# Mutating a minibinder against a DUF116 domain-containing protein

The target was a DUF116 domain-containing protein from unclassified Elusimicrobiota, possibly one domain of it.

Target sequence: MFPCLKKEKYSEKEYNAAVEKMNRAMESRFAAVPFNERLIFVPQCLRNIGKCKATECGSYYICMECGACKVGPLAAKARALGYKGFYILKGGRTVEKLLKELKPKAILGIACYFEGFQGFKEGQKHGVIVQFSPLTKDGCVHTDLDLEETIKVIEKY

Starting binder: QSLDEEVMEEMLEMMIEMAEKHGDKELLKAARKTQEVAKKAESGDPEAEKEFERLINQLFDMMLDD

Predicted starting complex, target first:
């Protein structure tokens, strides 16, 4: 997911509420998907750019679990559970590419609320079950998340 | 696994309220249609289930458009 300001038709509060309701409605569907059929997407703005050892693969990075930022612990948890894949996205068009190539049954998107809303649209378009976990800081630089809460979502089964 | 039908109805009602507040006639019509189809889908009608999924995607698309 990418942390970009976009022209909004509705208020931030209204988009946030819609995402939360859809997330709750889809929770049981997500939990029923085996880990090895789920992908996790995280935004590149979580990376510690100066220290990050992630391998660049065109439109995304693969986390090497170096420990310089919160992405590493998340990637390690996903790997331990047997997730199909864990990708650091440079931009939103990568989502469609990966859904077409990997054909997962589900994705967990770690993003701001507005991008979470867009993620639900993209997943439903491709028949993919979506869950969302929020970033705790808005903006394109120095974003953050609640590691314990995000791990709880990753672990849903 | 099924959707949480109660939460889904809450979301649709919220979208109707948002559409009314903003004067978004197309979202209002689509959200009300989705409520009708959701009731049929809850009764197990396979065609209604397919239509429900399409309508949900349409609602999200409409909220993102300029």
């Amino acid at each position: 997911m990418f942390p970009c300001l976009k022209k909004e038709k509705y208020s931030e509060k209204e988009y946030n509420a819609a995402v939360e309701k859809m997330n709750r409605a889809m929770e049981s569907r997500f939990a029923a998907v085996p880990f090895n059929e789920r992908l996790i997407f995280v935004p590149q703005c979580l990376r510690n750019i100066g220290k990050c050892k992630a391998t660049e693969c065109g439109s995304y990075y693969i986390c090497m679990e170096c420990g310089a930022c919160k992405v590493g612990p998340l990637a390690a948890k996903a790997r331990a559970l047997g997730y199909k894949g864990f990708y650091i996205l440079k931009g939103g068009r990568t989502v469609e590419k990966l859904l077409k190539e990997l054909k997962p049954k589900a994705i967990l998107g770690i993003a701001c609320y507005f991008e979470g809303f867009q993620g639900f649209k993209e997943g439903q378009k491709h028949g993919v079950i979506v869950q969302f976990s929020p970033l705790t800081k808005d903006g394109c630089v120095h974003t953050d998340l609640d590691l314990e809460e995000t791990i709880k979502v990753i672990e849903k089964y | 696994q099924s959707l949480d039908e109660e939460v889904m109805e809450e979301m649709l009602e919220m979208m109707i309220e948002m559409a009314e507040k903003h004067g978004d006639k197309e979202l209002l019509k689509a959200a009300r249609k989705t409520q009708e189809v959701a009731k049929k889908a809850e009764s197990g009608d396979p065609e209604a289930e397919k239509e429900f999924e399409r309508l949900i995607n349409q609602l999200f698309d409409m909220m993102l458009d300029d």

All structures and binding effects here were computed, and none was measured experimentally.

## Trial 1: M18→R/F60→E

M18→R/F60→E made predicted binding far weaker than for the starting binder, which remained the baseline. Binder M18, in helix 1, had packed against target Y10 and E14, and F60, in helix 3, against target M22, F117, F120 and K121. The variant could not be placed reliably, plausibly because charged groups are costly to bury against largely nonpolar surfaces.

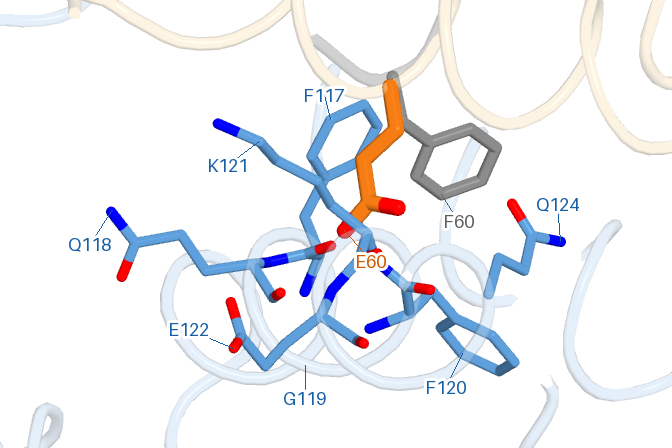
F60→E, overlaid on the baseline pose near target F117, F120 and K121, with the old side chain gray, the new one orange and target residues blue. The close-ups each come from a single predicted structure, whose polar contacts are dashed; a bond that most other predictions lack is treated as absent in the text.

## Trial 2: Q1→M/L64→M

With Q1→M/L64→M, predicted binding was weaker. The binder's N-terminal Q1 had rested on target R29 and made a backbone hydrogen bond to it; methionine held no steady contact. In helix 3, M64 kept leucine's packing on target F114, F117 and Q118 but lost K121. Either loss could have mattered.

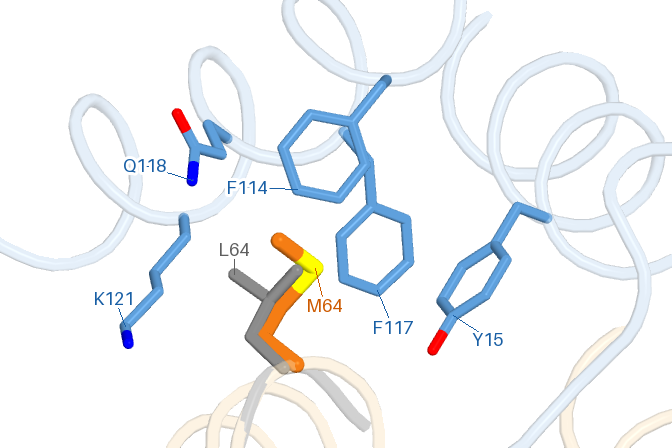
L64→M beside target F114, F117, Q118 and K121.

## Trial 3: Q1→Y/M62→Y

The Q1→Y/M62→Y variant was predicted to bind more weakly. Binder Y1 lay against target S28 instead of R29. In helix 3, Y62 kept the backbone hydrogen bond to target K9 and added packing there, but binder D24 lost its salt bridge to that lysine. The new packing may not have repaid the lost polar contacts.

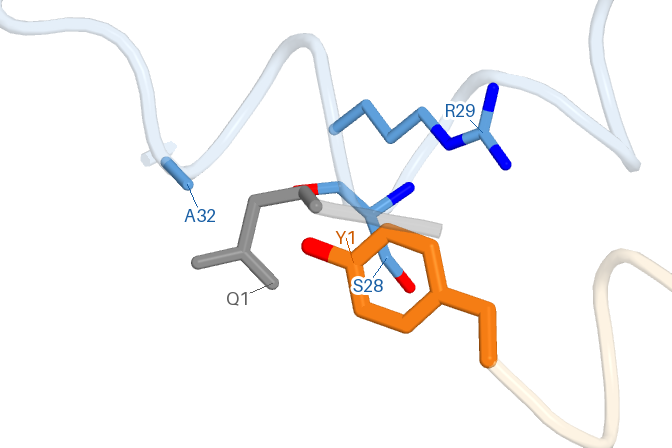
Q1→Y near target S28 and R29, with the old binder overlaid on the new pose.

## Trial 4: D4→M/A19→E

Predicted binding was much weaker after D4→M/A19→E. The binder's loop residue D4 had packed on target A25, their backbones hydrogen bonded, while A19 in helix 1 only grazed target Y10. No dependable pose emerged, and these contacts did not reveal why.

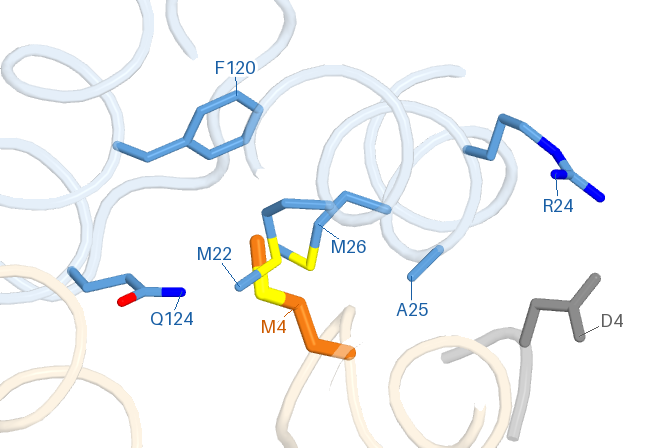
D4→M near target R24, A25 and M26, overlaid on the baseline pose.

## Trial 5: I56→R/F60→L

I56→R/F60→L greatly weakened predicted binding. In binder helix 3, I56 had only brushed target M22 and Q124, and arginine gained a hydrogen bond to Q124. L60 still packed on target M22, F117 and K121 but no longer on F120, perhaps because leucine covers less surface than an aromatic ring. Binder M8 also lost its hold on target M22.

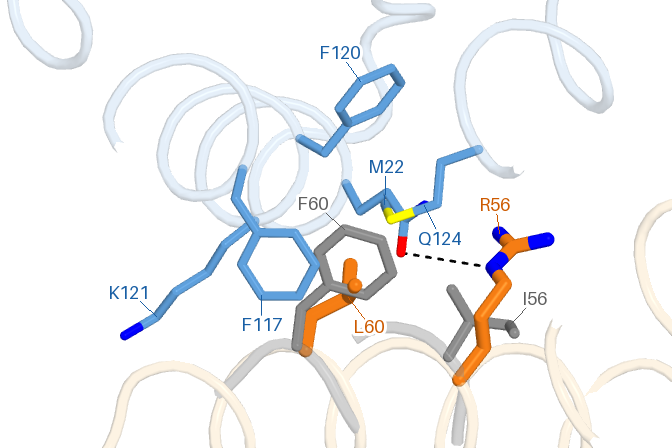
F60→L and I56→R among target M22, F117, F120, K121 and Q124.

## Trial 6: K25→Q/M63→I

K25→Q/M63→I made predicted binding far stronger, and this variant became the baseline. Binder position 25, in helix 2, had no steady target contact before or after. In helix 3, I63 kept methionine's packing on target Y10 and F117 and its backbone hydrogen bond to Y15, though not its packing on Y15.

The pose also shifted. Binder L3 now packed on target Q124, G127 and V128, while binder D4 left target A25 and V7 left target K21 and R24. The stiffer, branched isoleucine may have favored this seating, but neither mutation was tried alone.

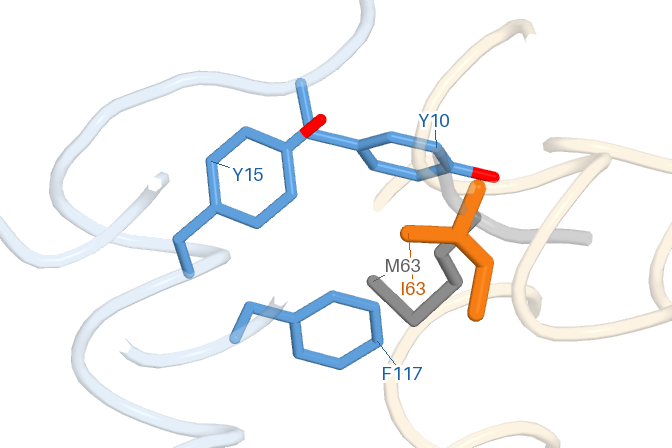
M63→I against target Y10, Y15 and F117.

## Trial 7: L27→F/F60→Y

Compared with the new baseline, L27→F/F60→Y was predicted to bind more weakly. Binder position 27, in helix 2, merely skimmed target Y10 with either residue. Binder Y60 made a hydrogen bond to the backbone of target F117 and stayed on F117 and K121, but gave up phenylalanine's packing on F120 and Q124. Accommodating the hydroxyl may have moved the ring.

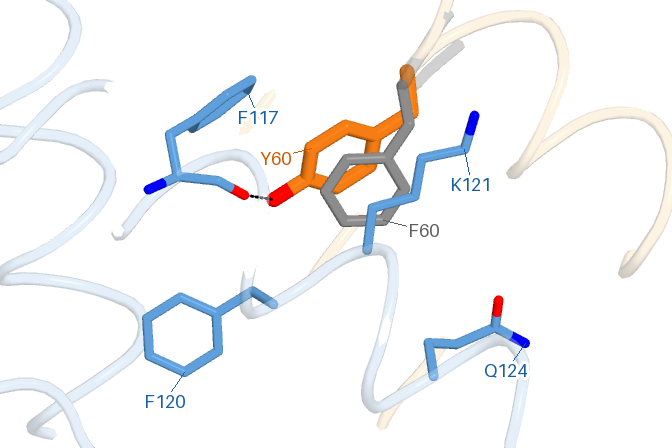
F60→Y beside target F117, F120, K121 and Q124.

## Trial 8: L3→A/D4→K

L3→A/D4→K left predicted binding much weaker. In the binder's N-terminal loop, L3 had packed on target Q124, G127, V128 and I129, and D4 had formed a salt bridge with target R29. Both replacements made only glancing contact. Alanine was probably too small to fill leucine's place, and lysine brought a like charge toward the arginine.

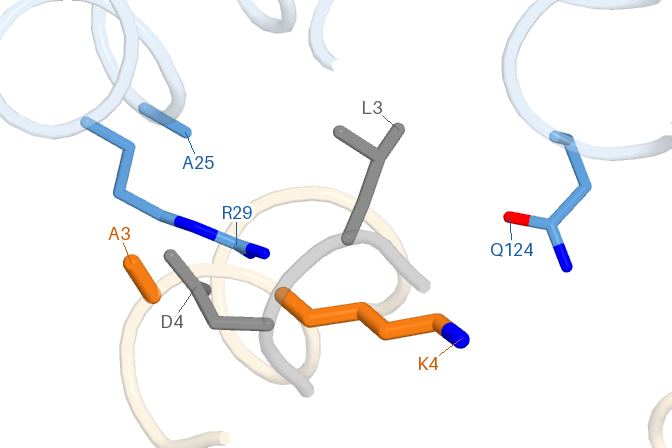
L3→A and D4→K near target A25, R29 and Q124, with the old binder overlaid on the new pose.

## Trial 9: F60→Q/D61→E

For F60→Q/D61→E, predicted binding was far weaker, with no trustworthy pose. Binder F60 had lain against target F117, F120, K121 and Q124, and D61 had formed a salt bridge with K121. Glutamate preserved the charge, so exchanging the ring for a polar amide seemed the likelier cause, though it was not isolated.

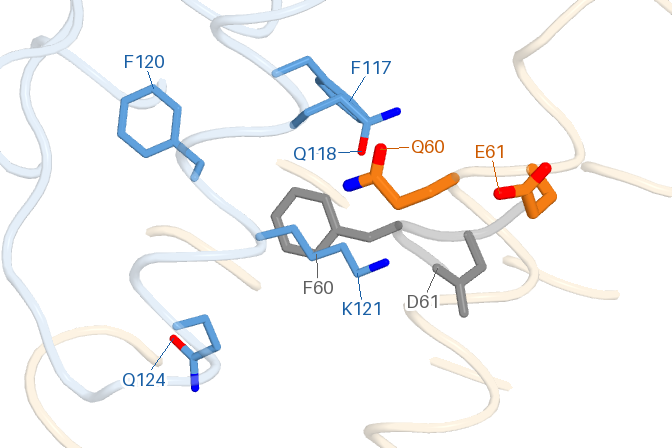
F60→Q and D61→E near target F117, F120, K121 and Q124.

## Trial 10: M11→I/M14→R

The binder with M11→I/M14→R was predicted to bind much more weakly, and its placement was uncertain. In helix 1, M11 had packed on target M22 and Q124, and M14 on target A18, K21, M22 and F117. Isoleucine has less reach than methionine, and arginine would bring positive charge into a nonpolar patch beside a lysine. Either could have disturbed the fit.

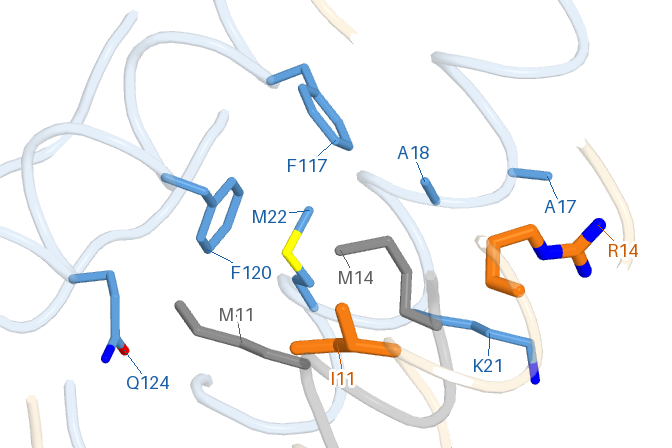
M14→R and M11→I near target A18, K21, M22, F117 and Q124.

## Trial 11: E17→Y/F60→Y

E17→Y/F60→Y weakened predicted binding sharply and gave no reliable pose. It removed the charge behind the salt bridge from E17, in binder helix 1, to target K21, and again altered the ring facing target F117 and F120. F60→Y had cost less alongside L27→F, suggesting that losing E17 added to the damage.

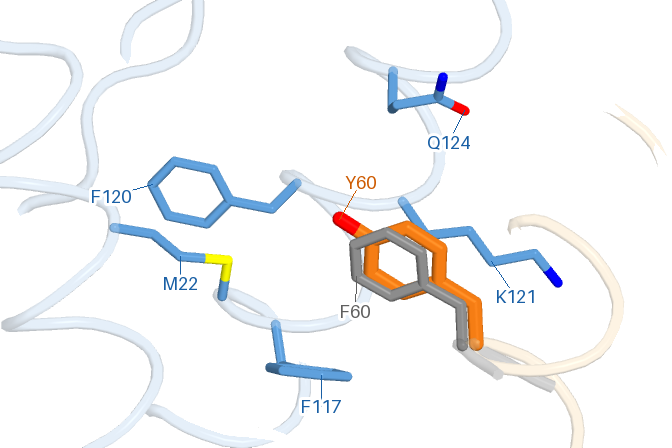
F60→Y among target M22, F117, F120, K121 and Q124.

## Trial 12: E10→R/D66→M

Predicted binding became far weaker with E10→R/D66→M, and the complex could not be modelled with confidence. Binder E10, in helix 1, had packed on target A25, and the C-terminal D66 had formed a salt bridge with target K121. Both mutations made the binder less negative, which probably suited this lysine- and arginine-bearing surface poorly.

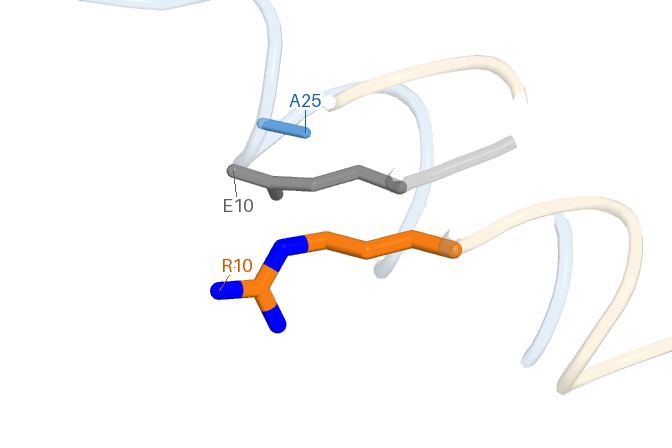
E10→R beside target A25.

## Trial 13: E17→L/I56→T

E17→L/I56→T was predicted to bind far more weakly, with no convincing placement. Leucine could not reproduce binder E17's salt bridge to target K21, and threonine offered less nonpolar surface where binder I56 had packed on target Q124. The result again hinted that E17's charge mattered, without separating the effects.

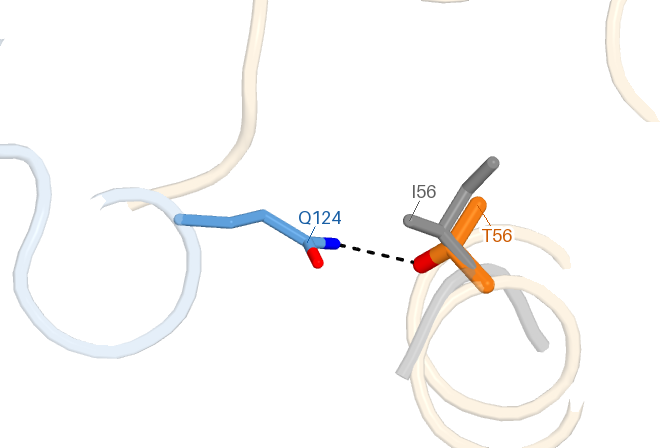
I56→T beside target Q124.

## Trial 14: D4→E/E10→I

After D4→E/E10→I, predicted binding was much weaker. Binder E4 retained the salt bridge to target R29, and I10 added target K21 to the existing packing on A25. However, binder L3 came away from target Q124, G127 and V128. That loss, perhaps caused by the longer acid next door, may have outweighed the local gain.

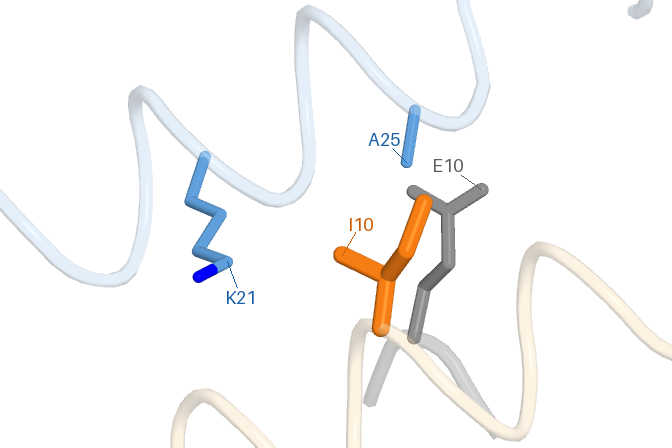
E10→I against target K21 and A25.

## Trial 15: M14→Y/F60→W

M14→Y/F60→W brought a large drop in predicted binding strength. Binder Y14 lost methionine's contacts with target M22 and F117, instead reaching A17 and E14 and hydrogen bonding to the E14 backbone. Binder W60 still packed on target F117, F120 and K121, added M22 and hydrogen bonded to Q124. Elsewhere, binder L3, V7 and E10 lost packing, so the bulkier rings may have nudged helix 1 out of place.

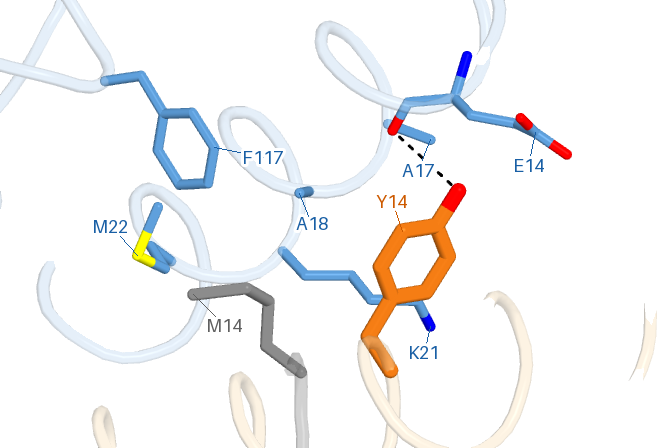
M14→Y among target E14, A17, A18, K21, M22 and F117.

## Trial 16: D24→R/F60→M

The D24→R/F60→M variant was predicted to bind much more weakly, and its pose was unresolved. The binder's loop residue D24 had made a salt bridge with target K9 and a hydrogen bond to Y10; arginine would be expected to repel K9. Methionine at binder position 60 stayed hydrophobic but lacked a flat ring to set against target F117 and F120.

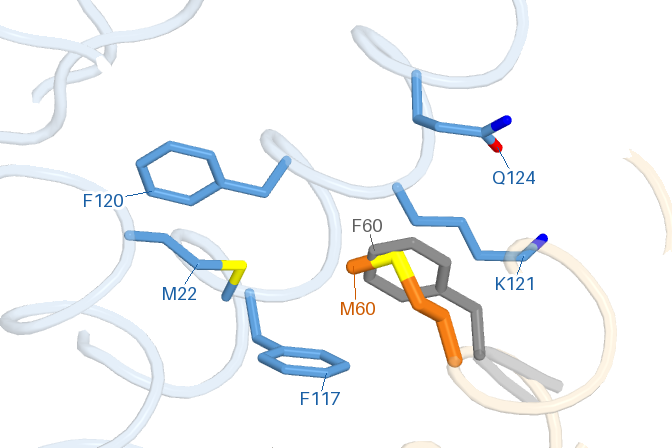
F60→M near target M22, F117, F120, K121 and Q124.

## Trial 17: M62→A/D65→P

With M62→A/D65→P, predicted binding was far weaker. Binder A62 lacked M62's backbone hydrogen bond to target K9, and P65 packed on target E8, Y15 and F114, whereas D65 had lain on K9. Binder D66 lost its salt bridge to target K121, and L3 and F60 lost some packing. Proline restricts the backbone and may have redirected the tail.

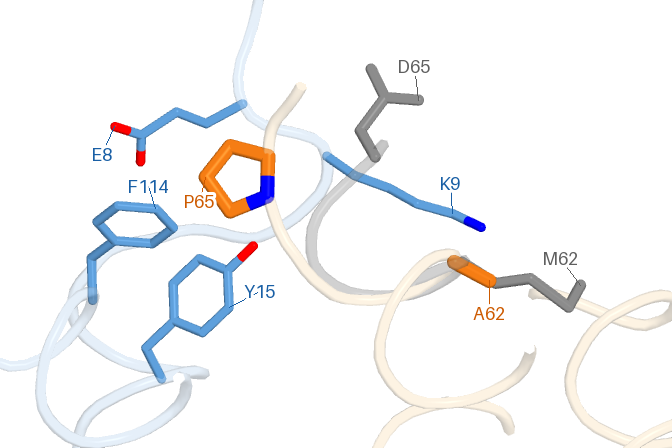
D65→P and M62→A near target E8, K9, Y15 and F114, with the old binder overlaid on the new pose.

## Trial 18: E6→Q/I56→L

E6→Q/I56→L made predicted binding much weaker. In binder helix 1, neutral Q6 could not keep E6's salt bridge to target R29. Binder L56 left isoleucine's place on target Q124 and only brushed M26 and R29. The pose shifted, taking binder L3 off target Q124, G127 and V128, which suggested that even conservative mutations could unseat this end.

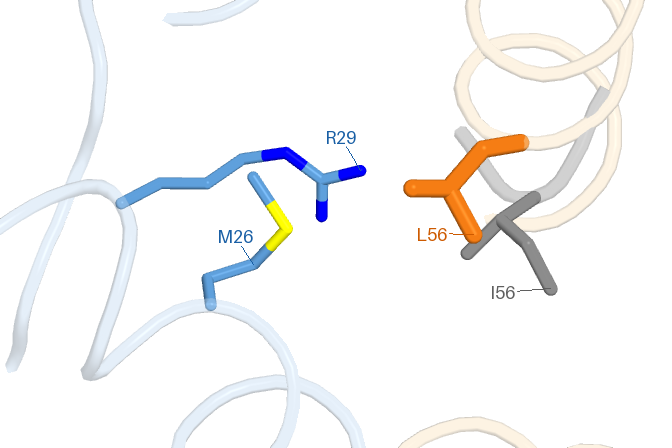
I56→L near target M26 and R29, with the old binder overlaid on the new pose.

## Trial 19: K21→S/N57→S

K21→S/N57→S was predicted to bind more tightly and became the baseline. Binder position 21, in helix 1, made only marginal contact with target E14 before and after. In helix 3, N57 had grazed target K121, Q124 and K125, and serine grazed only Q124. These contacts did not explain the gain, though dropping a lysine may have suited the target's many positive charges.

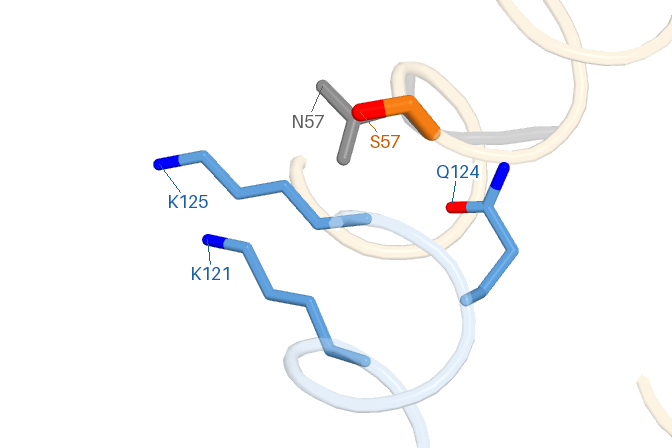
N57→S near target K121, Q124 and K125.

## What the target wants from a binder

The best design carried K21→S/K25→Q/N57→S/M63→I and was predicted to bind far more tightly than the starting binder, with a confidently modelled interface.

Final binder: QSLDEEVMEEMLEMMIEMAESHGDQELLKAARKTQEVAKKAESGDPEAEKEFERLISQLFDMILDD

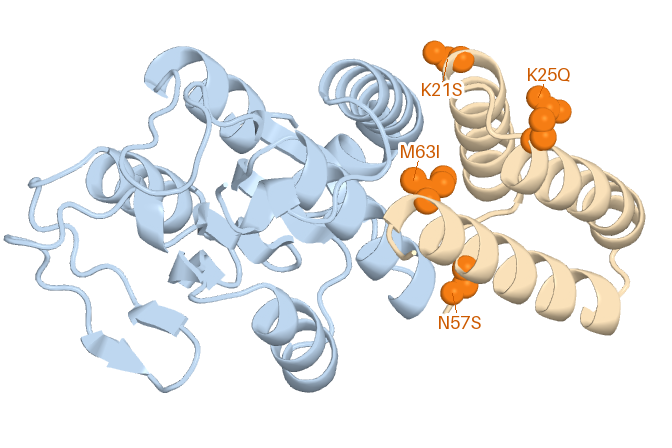
The final complex, with the target pale blue, the binder pale orange and side chains differing from the start as orange spheres.

Because mutations came in pairs, each position's preference is an inference. The predictions favored a hydrophobic center, with binder M11, M14, M18, F60, I63 and L64 covering the target surface around Y10, Y15, M22, F114, F117 and F120. Flexible methionines suited helix 1, and every variant that replaced F60 had weaker predicted binding. At one end, they favored binder L3 against target Q124 and G127 to I129, with I56 also on Q124.

Around that center, the predictions favored acids: binder D4 and E6 for target R29, E13 and E17 for target K21, and D61 for target K121. Binder H22 and D24 supplied hydrogen bonds to target E14 and Y10, respectively, while neutral polar residues were acceptable at binder positions 21, 25 and 57.

They argued against charge or extra bulk in the center, removing or reversing the surrounding acids, proline in the tail, and gaining a local contact at the cost of L3's packing.